Mutating a minibinder against a cyclic nucleotide-binding domain-containing protein

The target is a cyclic nucleotide-binding domain-containing protein from Lactobacillales.

Target sequence: MEHFKNNRSIIDYLNSFESSTLNCQQLTLTQDEYIITRYEKSEYLYLLTNGLASVEILEDSNNYISAFIFENDFFGLDSFSSFPTKNHAIKVISSSAEIVKIKKDFLLNALNQKPELYKLLLTNFADIFQRIIIFSTF

Starting binder sequence: MSRRERREKRRRAYIAFLEERVEAIADLVQILIESGKMTEEESDDALEKLADFIEAAEDAIRRLR

Predicted starting complex, target first:
């Protein structure tokens, strides 16, 4: 799909920087491992390159799934907030997942050099947000 | 806990989650605009997207309440 290609083009752009090896880390996780945990102060944005993850809303003794994160989705929007993640976590639900962990400041600096790419990032978050809204009706 | 109490807790959790998403996207948009690297057209587009996020979130919160 063209949307998938657009998100991969952000990664291709980031990889054109010599500093990308210091600012982008590829990780492999297994089922039930958490990519983002509650109360974590995040300095990273993430791209899911393989597998499937769920967004869990955390409420006292209950967890509620609010969305799924699919391959080629960026996630970790909370990294732009001043405060730690409060009421949600992101968990791998496939048998394994591969992610790219991207330092927030590196991403922002790269986008400042090619600001037309911010639209791809905002579009991805809009898609995830819409999935959250739909899921809330069930 | 009763079934009604569980549903109300889930509903409040979703509302809080939606509110946090709006705050985070607003902070991102502000960061991008304040960078000084965006054209006026790019800034207007980002603000329009933010307004769309806020409207969608307010509609969803209203339905959950």
């Amino acid at each position: 799909m063209e949307h998938f290609k657009n998100n991969r083009s952000i990664i291709d752009y980031l990889n054109s920087f010599e500093s990308s090896t210091l600012n982008c880390q590829q990780l492999t996780l297994t089922q039930d491992e958490y990519i983002i945990t509650r109360y974590e102060k995040s300095e990273y944005l993430y791209l899911l390159t393989n597998g499937l993850a769920s967004v869990e809303i955390l409420e006292d003794s209950n967890n509620y799934i609010s969305a799924f994160i699919f391959e080629n989705d960026f996630f970790g929007l909370d990294s732009f907030s001043s405060f730690p993640t409060k009421n949600h976590a992101i968990k791998v639900i496939s048998s394994s997942a591969e992610i790219v962990k991207i330092k927030k400041d590196f991403l922002l600096n790269a986008l400042n050099q090619k600001p037309e790419l911010y639209k791809l990032l905002l579009t991805n978050f809009a898609d995830i947000f819409q999935r959250i809204i739909i899921f809330s009706t069930f | 806990m009763s079934r009604r109490e569980r549903r109300e807790k889930r509903r409040r959790a979703y509302i809080a989650f939606l509110e946090e998403r709006v705050e985070a996207i607003a902070d991102l948009v502000q960061i991008l605009i304040e960078s000084g690297k965006m054209t006026e057209e790019e800034s207007d587009d980002a603000l329009e997207k933010l307004a769309d996020f806020i409207e969608a979130a307010e509609d969803a919160i209203r339905r959950l309440r």

All structures and binding outcomes here are computational estimates, and none has been measured.

The first step puts valine in place of Leu28 in the binder's first helix. This is predicted to make it bind far worse than the template, the best design so far, which is here the starting sequence. Leu28 rests against the target's Phe80, Leu122 and Phe125, whereas the valine variant cannot be placed on the target with confidence. Valine is shorter and less suited to a helix, so it probably fills this hydrophobic patch poorly.

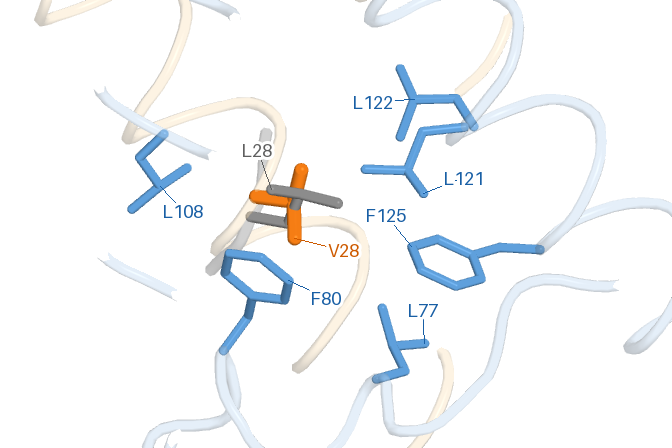
Valine in place of Leu28 near the target's Phe80, Leu122 and Phe125, with the old side chain gray, the new one orange and target residues blue. These views use one predicted model apiece and draw its polar contacts as dashes; the description keeps to bonds found in a majority of the models.

With phenylalanine in place of Tyr14, also in the first helix, predicted affinity is about the same, and the template stays. Tyrosine lies against the target's Ile57, Ser66 and Ser136 and hydrogen bonds to the backbone of Ile65. Phenylalanine gives up that bond, keeps the packing and adds Ile132, which suggests that the hydroxyl is dispensable.

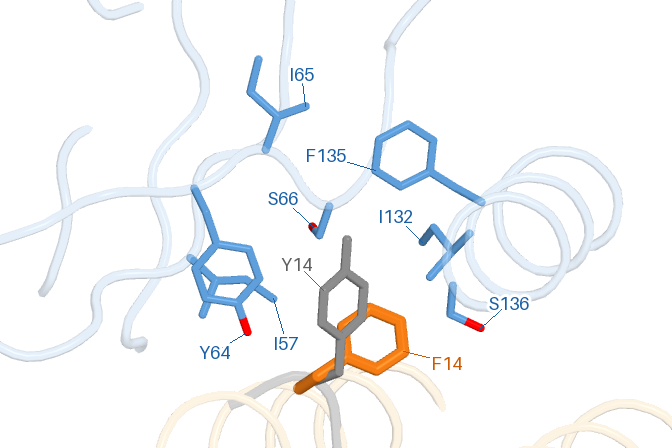
Phenylalanine in place of Tyr14, with the target's Ile57, Ile65, Ser66, Ile132 and Ser136.

Looking at methionine in place of Arg6, histidine in place of Arg21 and valine in place of Asp45, the predicted verdict is unfavorable. Positions 6 and 45 make little contact before or after. Arg21, however, forms a salt bridge with the target's Asp78, and histidine loses it while lying against Leu77, Phe129 and Ile132. The missing charge pair is a plausible cause, though the mutations are not tested separately.

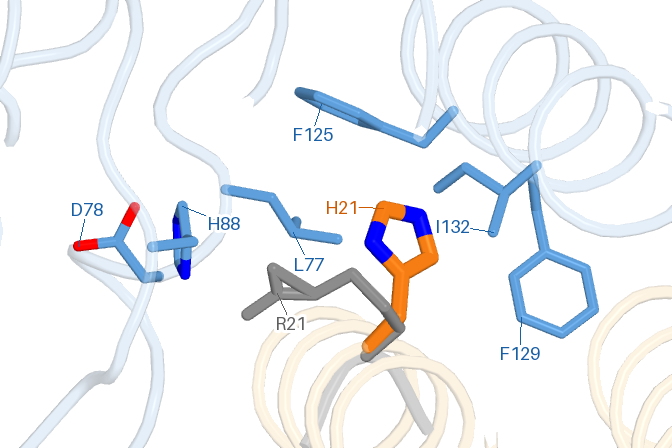
Histidine in place of Arg21, with the target's Leu77, Asp78, Phe129 and Ile132.

With alanine in place of Arg10, the binder is expected to bind less tightly. Both residues touch the target's Tyr64, but alanine cannot make arginine's hydrogen bond to the Phe138 backbone. Farther along the first helix, the binder's Ile25 also loses the target's Leu122 and Phe125. A longer or polar side chain may help seat this helix, though the contacts do not single out a cause.

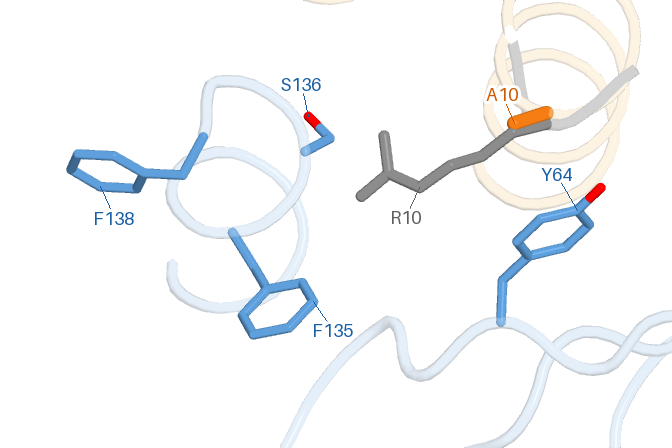
Alanine in place of Arg10, with the target's Tyr64 and Phe138.

For asparagine in place of Ile31, the computed call is far worse. Isoleucine, late in the first helix, sits against the target's Phe80 and Leu108, and asparagine keeps only Leu108. A polar amide is likely a poor partner for these greasy side chains, and a salt bridge gained between the binder's Asp45 and the target's Lys119 does not make up for it.

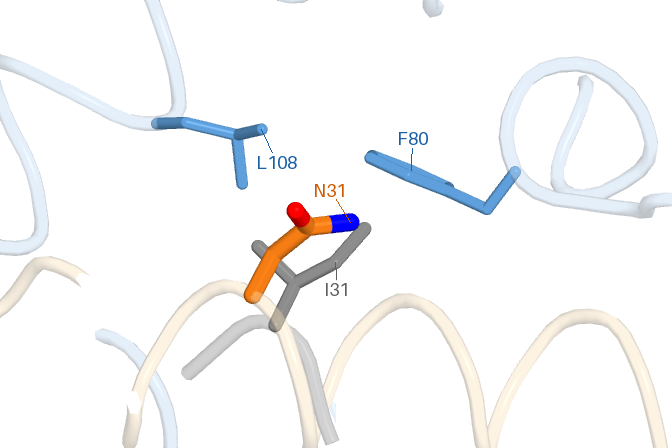
Asparagine in place of Ile31, with the target's Phe80 and Leu108.

One would expect the variant with isoleucine in place of Lys49, in the second helix, to bind far more tightly, and it becomes the template. Either residue touches the target's Leu122, so the likely gain lies in offering that leucine a hydrocarbon partner and removing a positive charge near the target's Lys119. The binder's Val29 now meets Leu122 too, and its Leu28 reaches Leu77. Some contacts disappear, including the hydrogen bond from the binder's Arg10 to Phe138, which therefore seems inessential.

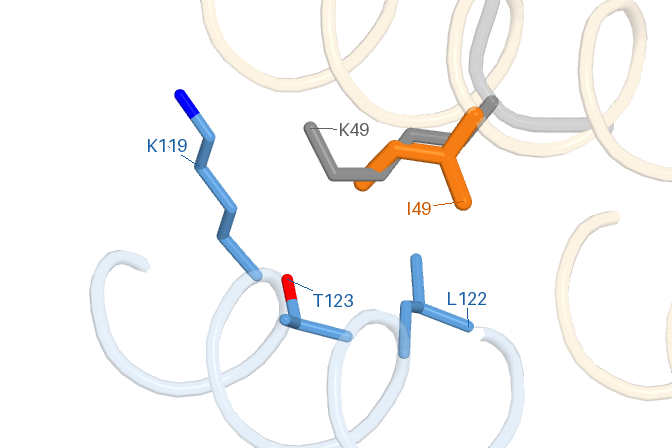
Isoleucine in place of Lys49, with the target's Lys119, Leu122 and Thr123.

Glutamine in place of Tyr14, leucine in place of Ile25 and valine in place of Leu32 together leave predicted binding about level with the new template, and are not kept. Glutamine gives up the ring's contacts with the target's Ile57 and Ile132 but hydrogen bonds to Ser66 and Ser136. Leu25 keeps the target's Leu77 and trades Phe125 for Phe129, while Val32 keeps Tyr118 and loses Leu122. Polar bonds may offset lost packing, and positions 25 and 32 both remain hydrophobic.

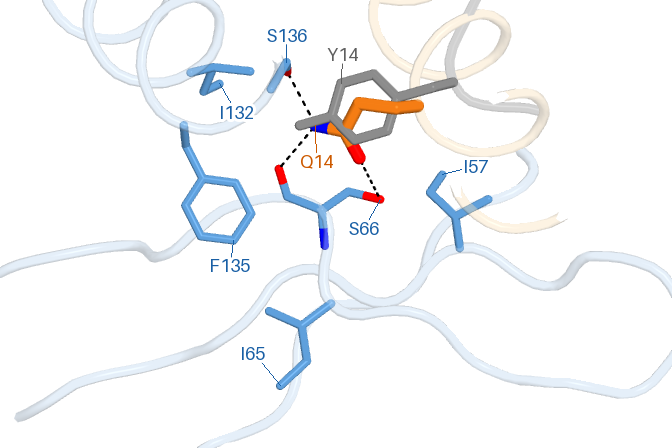
Glutamine in place of Tyr14, with the target's Ile57, Ser66, Ile132 and Ser136.

The next step combines glutamine in place of Tyr14, tyrosine in place of Phe17 and lysine in place of Ala60, and predicted affinity falls below the template's. Gln14 again exchanges hydrophobic contacts for bonds to the target's serines. Tyr17 keeps phenylalanine's neighbors on the target, Val55, Ile57, Ser66, His88 and Ile132. Lys60, in the second helix, keeps Ile133 and adds Ser136. These contacts do not clearly explain the drop.

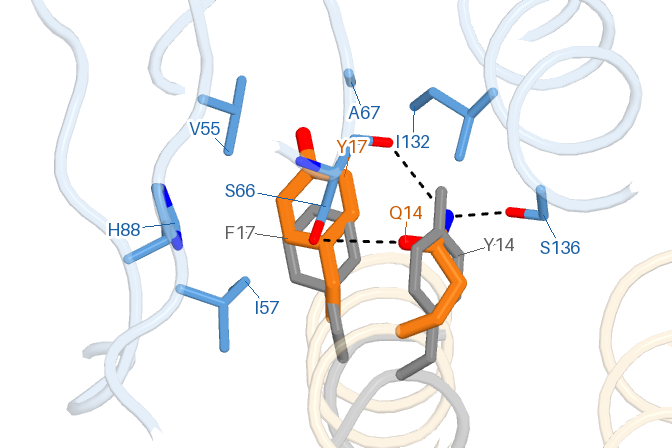
Tyrosine in place of Phe17 and glutamine in place of Tyr14, with the target's Val55, Ile57, Ser66, His88, Ile132 and Ser136.

Looking at glycine in place of Lys9, again with glutamine in place of Tyr14 and tyrosine in place of Phe17, the predicted verdict is neutral, so the template stands. Glycine loses lysine's salt bridge to the target's Asp60, but the binder's Arg12 forms one with Glu59 and may compensate. Gln14 bonds to the serines as before, and Tyr17 adds the target's Ala67. That pair is tolerated here, so its effect appears to depend on the accompanying mutation.

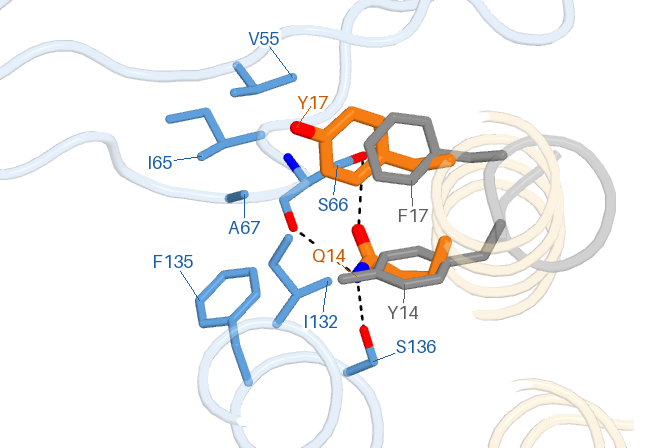
Tyrosine in place of Phe17 and glutamine in place of Tyr14, with the target's Val55, Ser66, Ala67 and Ser136.

With arginine in place of Leu32, the binder is expected to bind far less tightly. Leucine contacts the target's Tyr118 and Leu122. Arginine keeps Tyr118 and hydrogen bonds to Asn112 but leaves Leu122, and the binder's neighboring Ile31 loses the target's Leu108. Since valine also loses Leu122 in a variant that holds level, the likelier problem is a long, charged side chain disturbing a hydrophobic cluster.

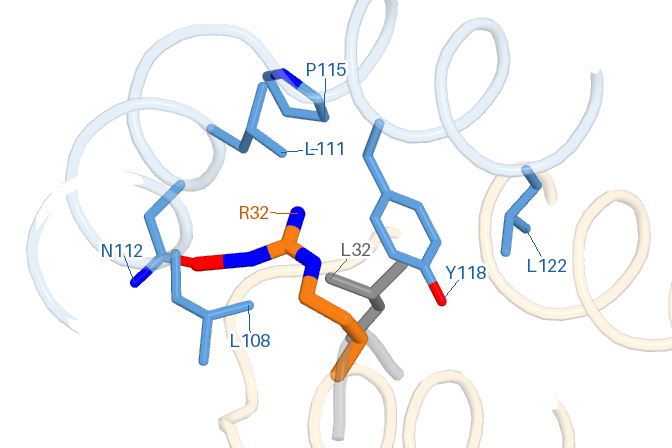
Arginine in place of Leu32, with the target's Leu108, Asn112, Tyr118 and Leu122.

For glutamine in place of Arg10, glutamine in place of Glu42 and lysine in place of Ala60, the computed call is better, and all three enter the template. Gln10 stays against the target's Tyr64 and adds a hydrogen bond to it involving the backbone. Gln42 still touches the target's Pro115 but removes a negative charge beside Glu116. Lys60 leaves Ile133 to hydrogen bond with the backbone of the target's last residue, Phe138, which the binder's Arg11, Tyr14 and Leu64 now also contact. Less repulsion and a better-held target tail could both help, but no single mutation can be credited, especially as Lys60 also appears in an earlier variant predicted to be weaker.

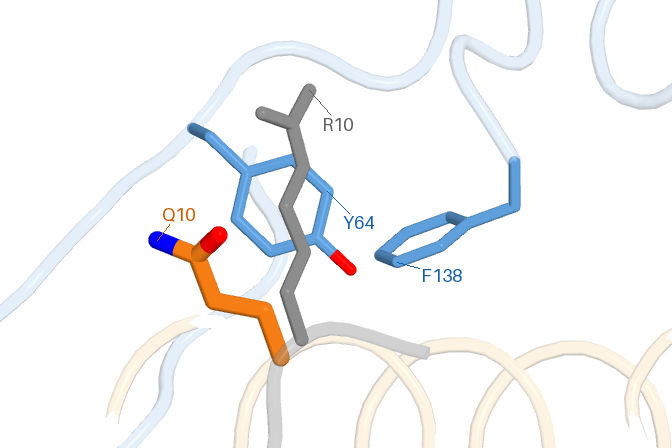
Glutamine in place of Arg10, with the target's Tyr64 and Phe138.

One would expect the variant with arginine in place of Lys9 to bind about as tightly as the template, which is unchanged. Lysine touches the target's Glu59 and pairs with Asp60, while arginine forms salt bridges with both. The extra pairing may be worth little because water competes for charges at the rim of an interface.

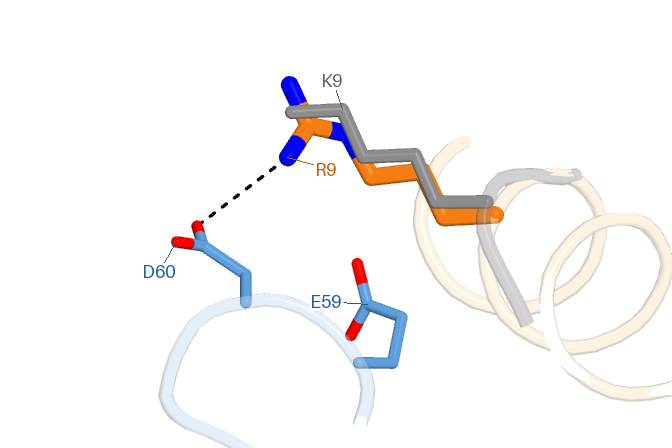
Arginine in place of Lys9, with the target's Glu59 and Asp60.

Isoleucine in place of Ala16 makes no appreciable difference to predicted binding and is set aside. Either residue only grazes the target's Asn87, so the added bulk probably has little to bury against. The binder's nearby Glu20 loses hydrogen bonds to the target's Lys86 and His88 but also escapes the like charge of Asp78, changes that may cancel.

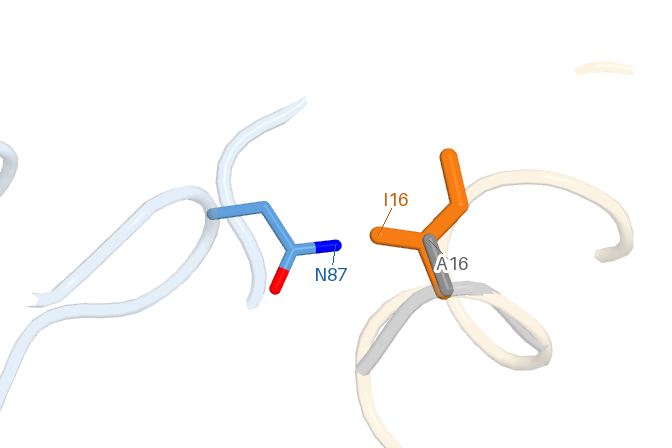
Isoleucine in place of Ala16, with the target's Asn87.

Predicted affinity holds about steady with asparagine in place of Asp27, leucine in place of Ala46 and methionine in place of Ala56, and the template stays. Position 27 shifts from touching the target's Ser81 to packing against Phe80 and hydrogen bonding to its backbone. In the second helix, where the alanines hardly reach the target, Leu46 meets Tyr118, Lys119 and Leu122, and Met56 meets Phe129 and Gln130. The contacts do not explain why this broader coverage brings no gain.

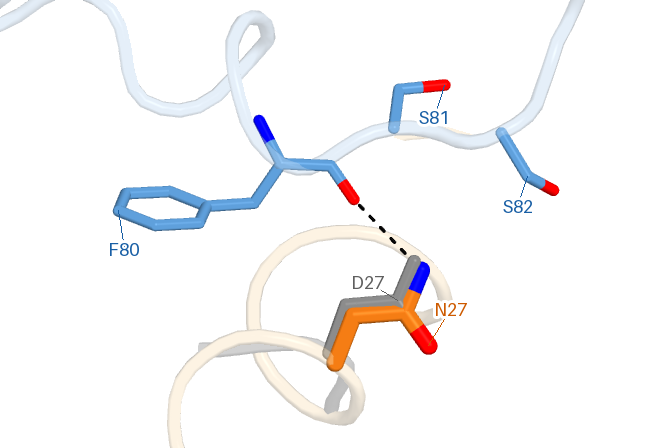
Asparagine in place of Asp27, with the target's Phe80, Ser81 and Ser82.

Looking at isoleucine in place of Arg11, the predicted verdict is neutral, and arginine stays. Both side chains lean on the target's Phe138. The hydrocarbon stretch of arginine probably serves that ring about as well as isoleucine does.

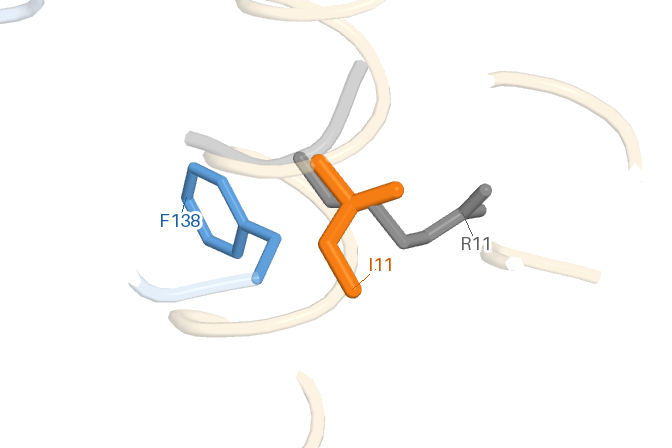
Isoleucine in place of Arg11, with the target's Phe138.

With arginine in place of Lys37, in the loop between the helices, the binder is expected to bind about as tightly, so lysine stays. Both touch the target's Asn112, and arginine adds a hydrogen bond to its backbone. Such a bond from a flexible loop may merely replace one with water.

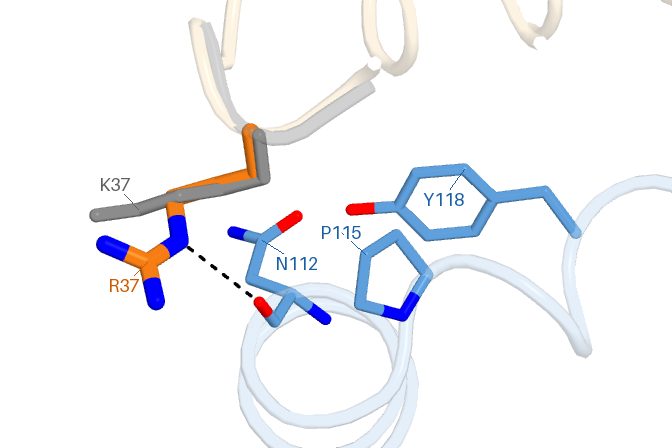
Arginine in place of Lys37, with the target's Asn112, Pro115 and Tyr118.

For leucine in place of Tyr14, tryptophan in place of Leu28 and tryptophan in place of Leu64, the computed call is far worse. In the template, Tyr14 lies against the target's Ile57, Ile132, Ser136 and Phe138, Leu28 against Leu77, Phe80, Leu122 and Phe125, and Leu64 against Phe138. The variant yields no reliable bound structure to compare. Given the result with valine, position 28 may need a close fit that tryptophan overfills, but the other mutations could share the blame.

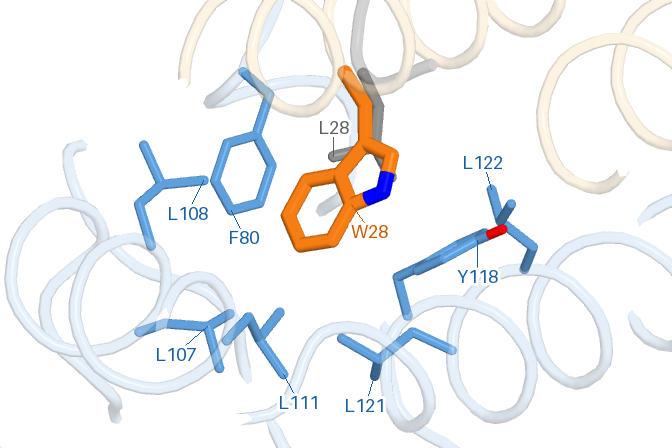
Tryptophan in place of Leu28, with the target's Phe80, Leu108, Tyr118 and Leu122.

The best design overall is the template carrying Gln10, Gln42, Ile49 and Lys60. It is predicted to bind far better than the starting design, with a confidently modelled interface.

Final binder sequence: MSRRERREKQRRAYIAFLEERVEAIADLVQILIESGKMTEEQSDDALEILADFIEAAEDKIRRLR

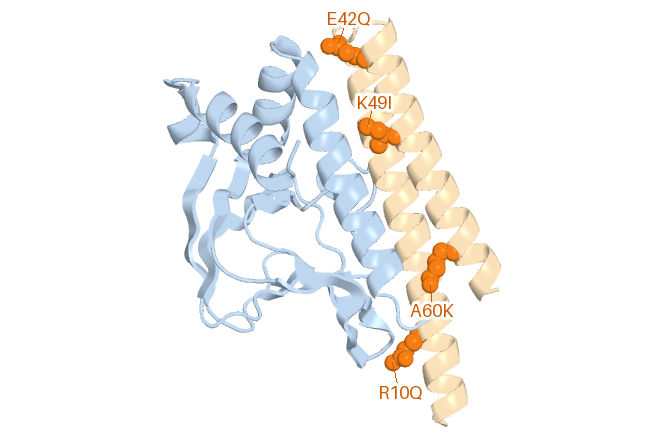
The final complex, with the target pale blue, the binder pale orange and the side chains that differ from the start as orange spheres.

Against this target, the predictions favor well-fitted hydrophobic side chains over the patch formed by its Leu77, Phe80, Leu108, Tyr118, Leu122 and Phe125. On the binder, that means leucine at 28, isoleucine at 31, a nonpolar residue at 32 and isoleucine at 49, the clearest single gain. They disfavor shrinking Leu28, possibly also enlarging it, and placing polar or charged residues in this cluster.

Beyond the patch, the modelled interface rests on an aromatic ring at binder position 17 against the target's Val55 and Ile57, and on the binder's Arg21 paired with the target's Asp78, which seems worth keeping. Binder position 14 accepts tyrosine or phenylalanine, and glutamine in some combinations. The predictions also favor, as a set, glutamine at 10 against the target's Tyr64, an uncharged residue at 42 beside its Glu116, and lysine at 60 reaching its Phe138, while alanine at 10 is disfavored. The mutations tried at binder positions 9, 11, 16, 27, 37, 46 and 56 bring little predicted change, even where they add contacts.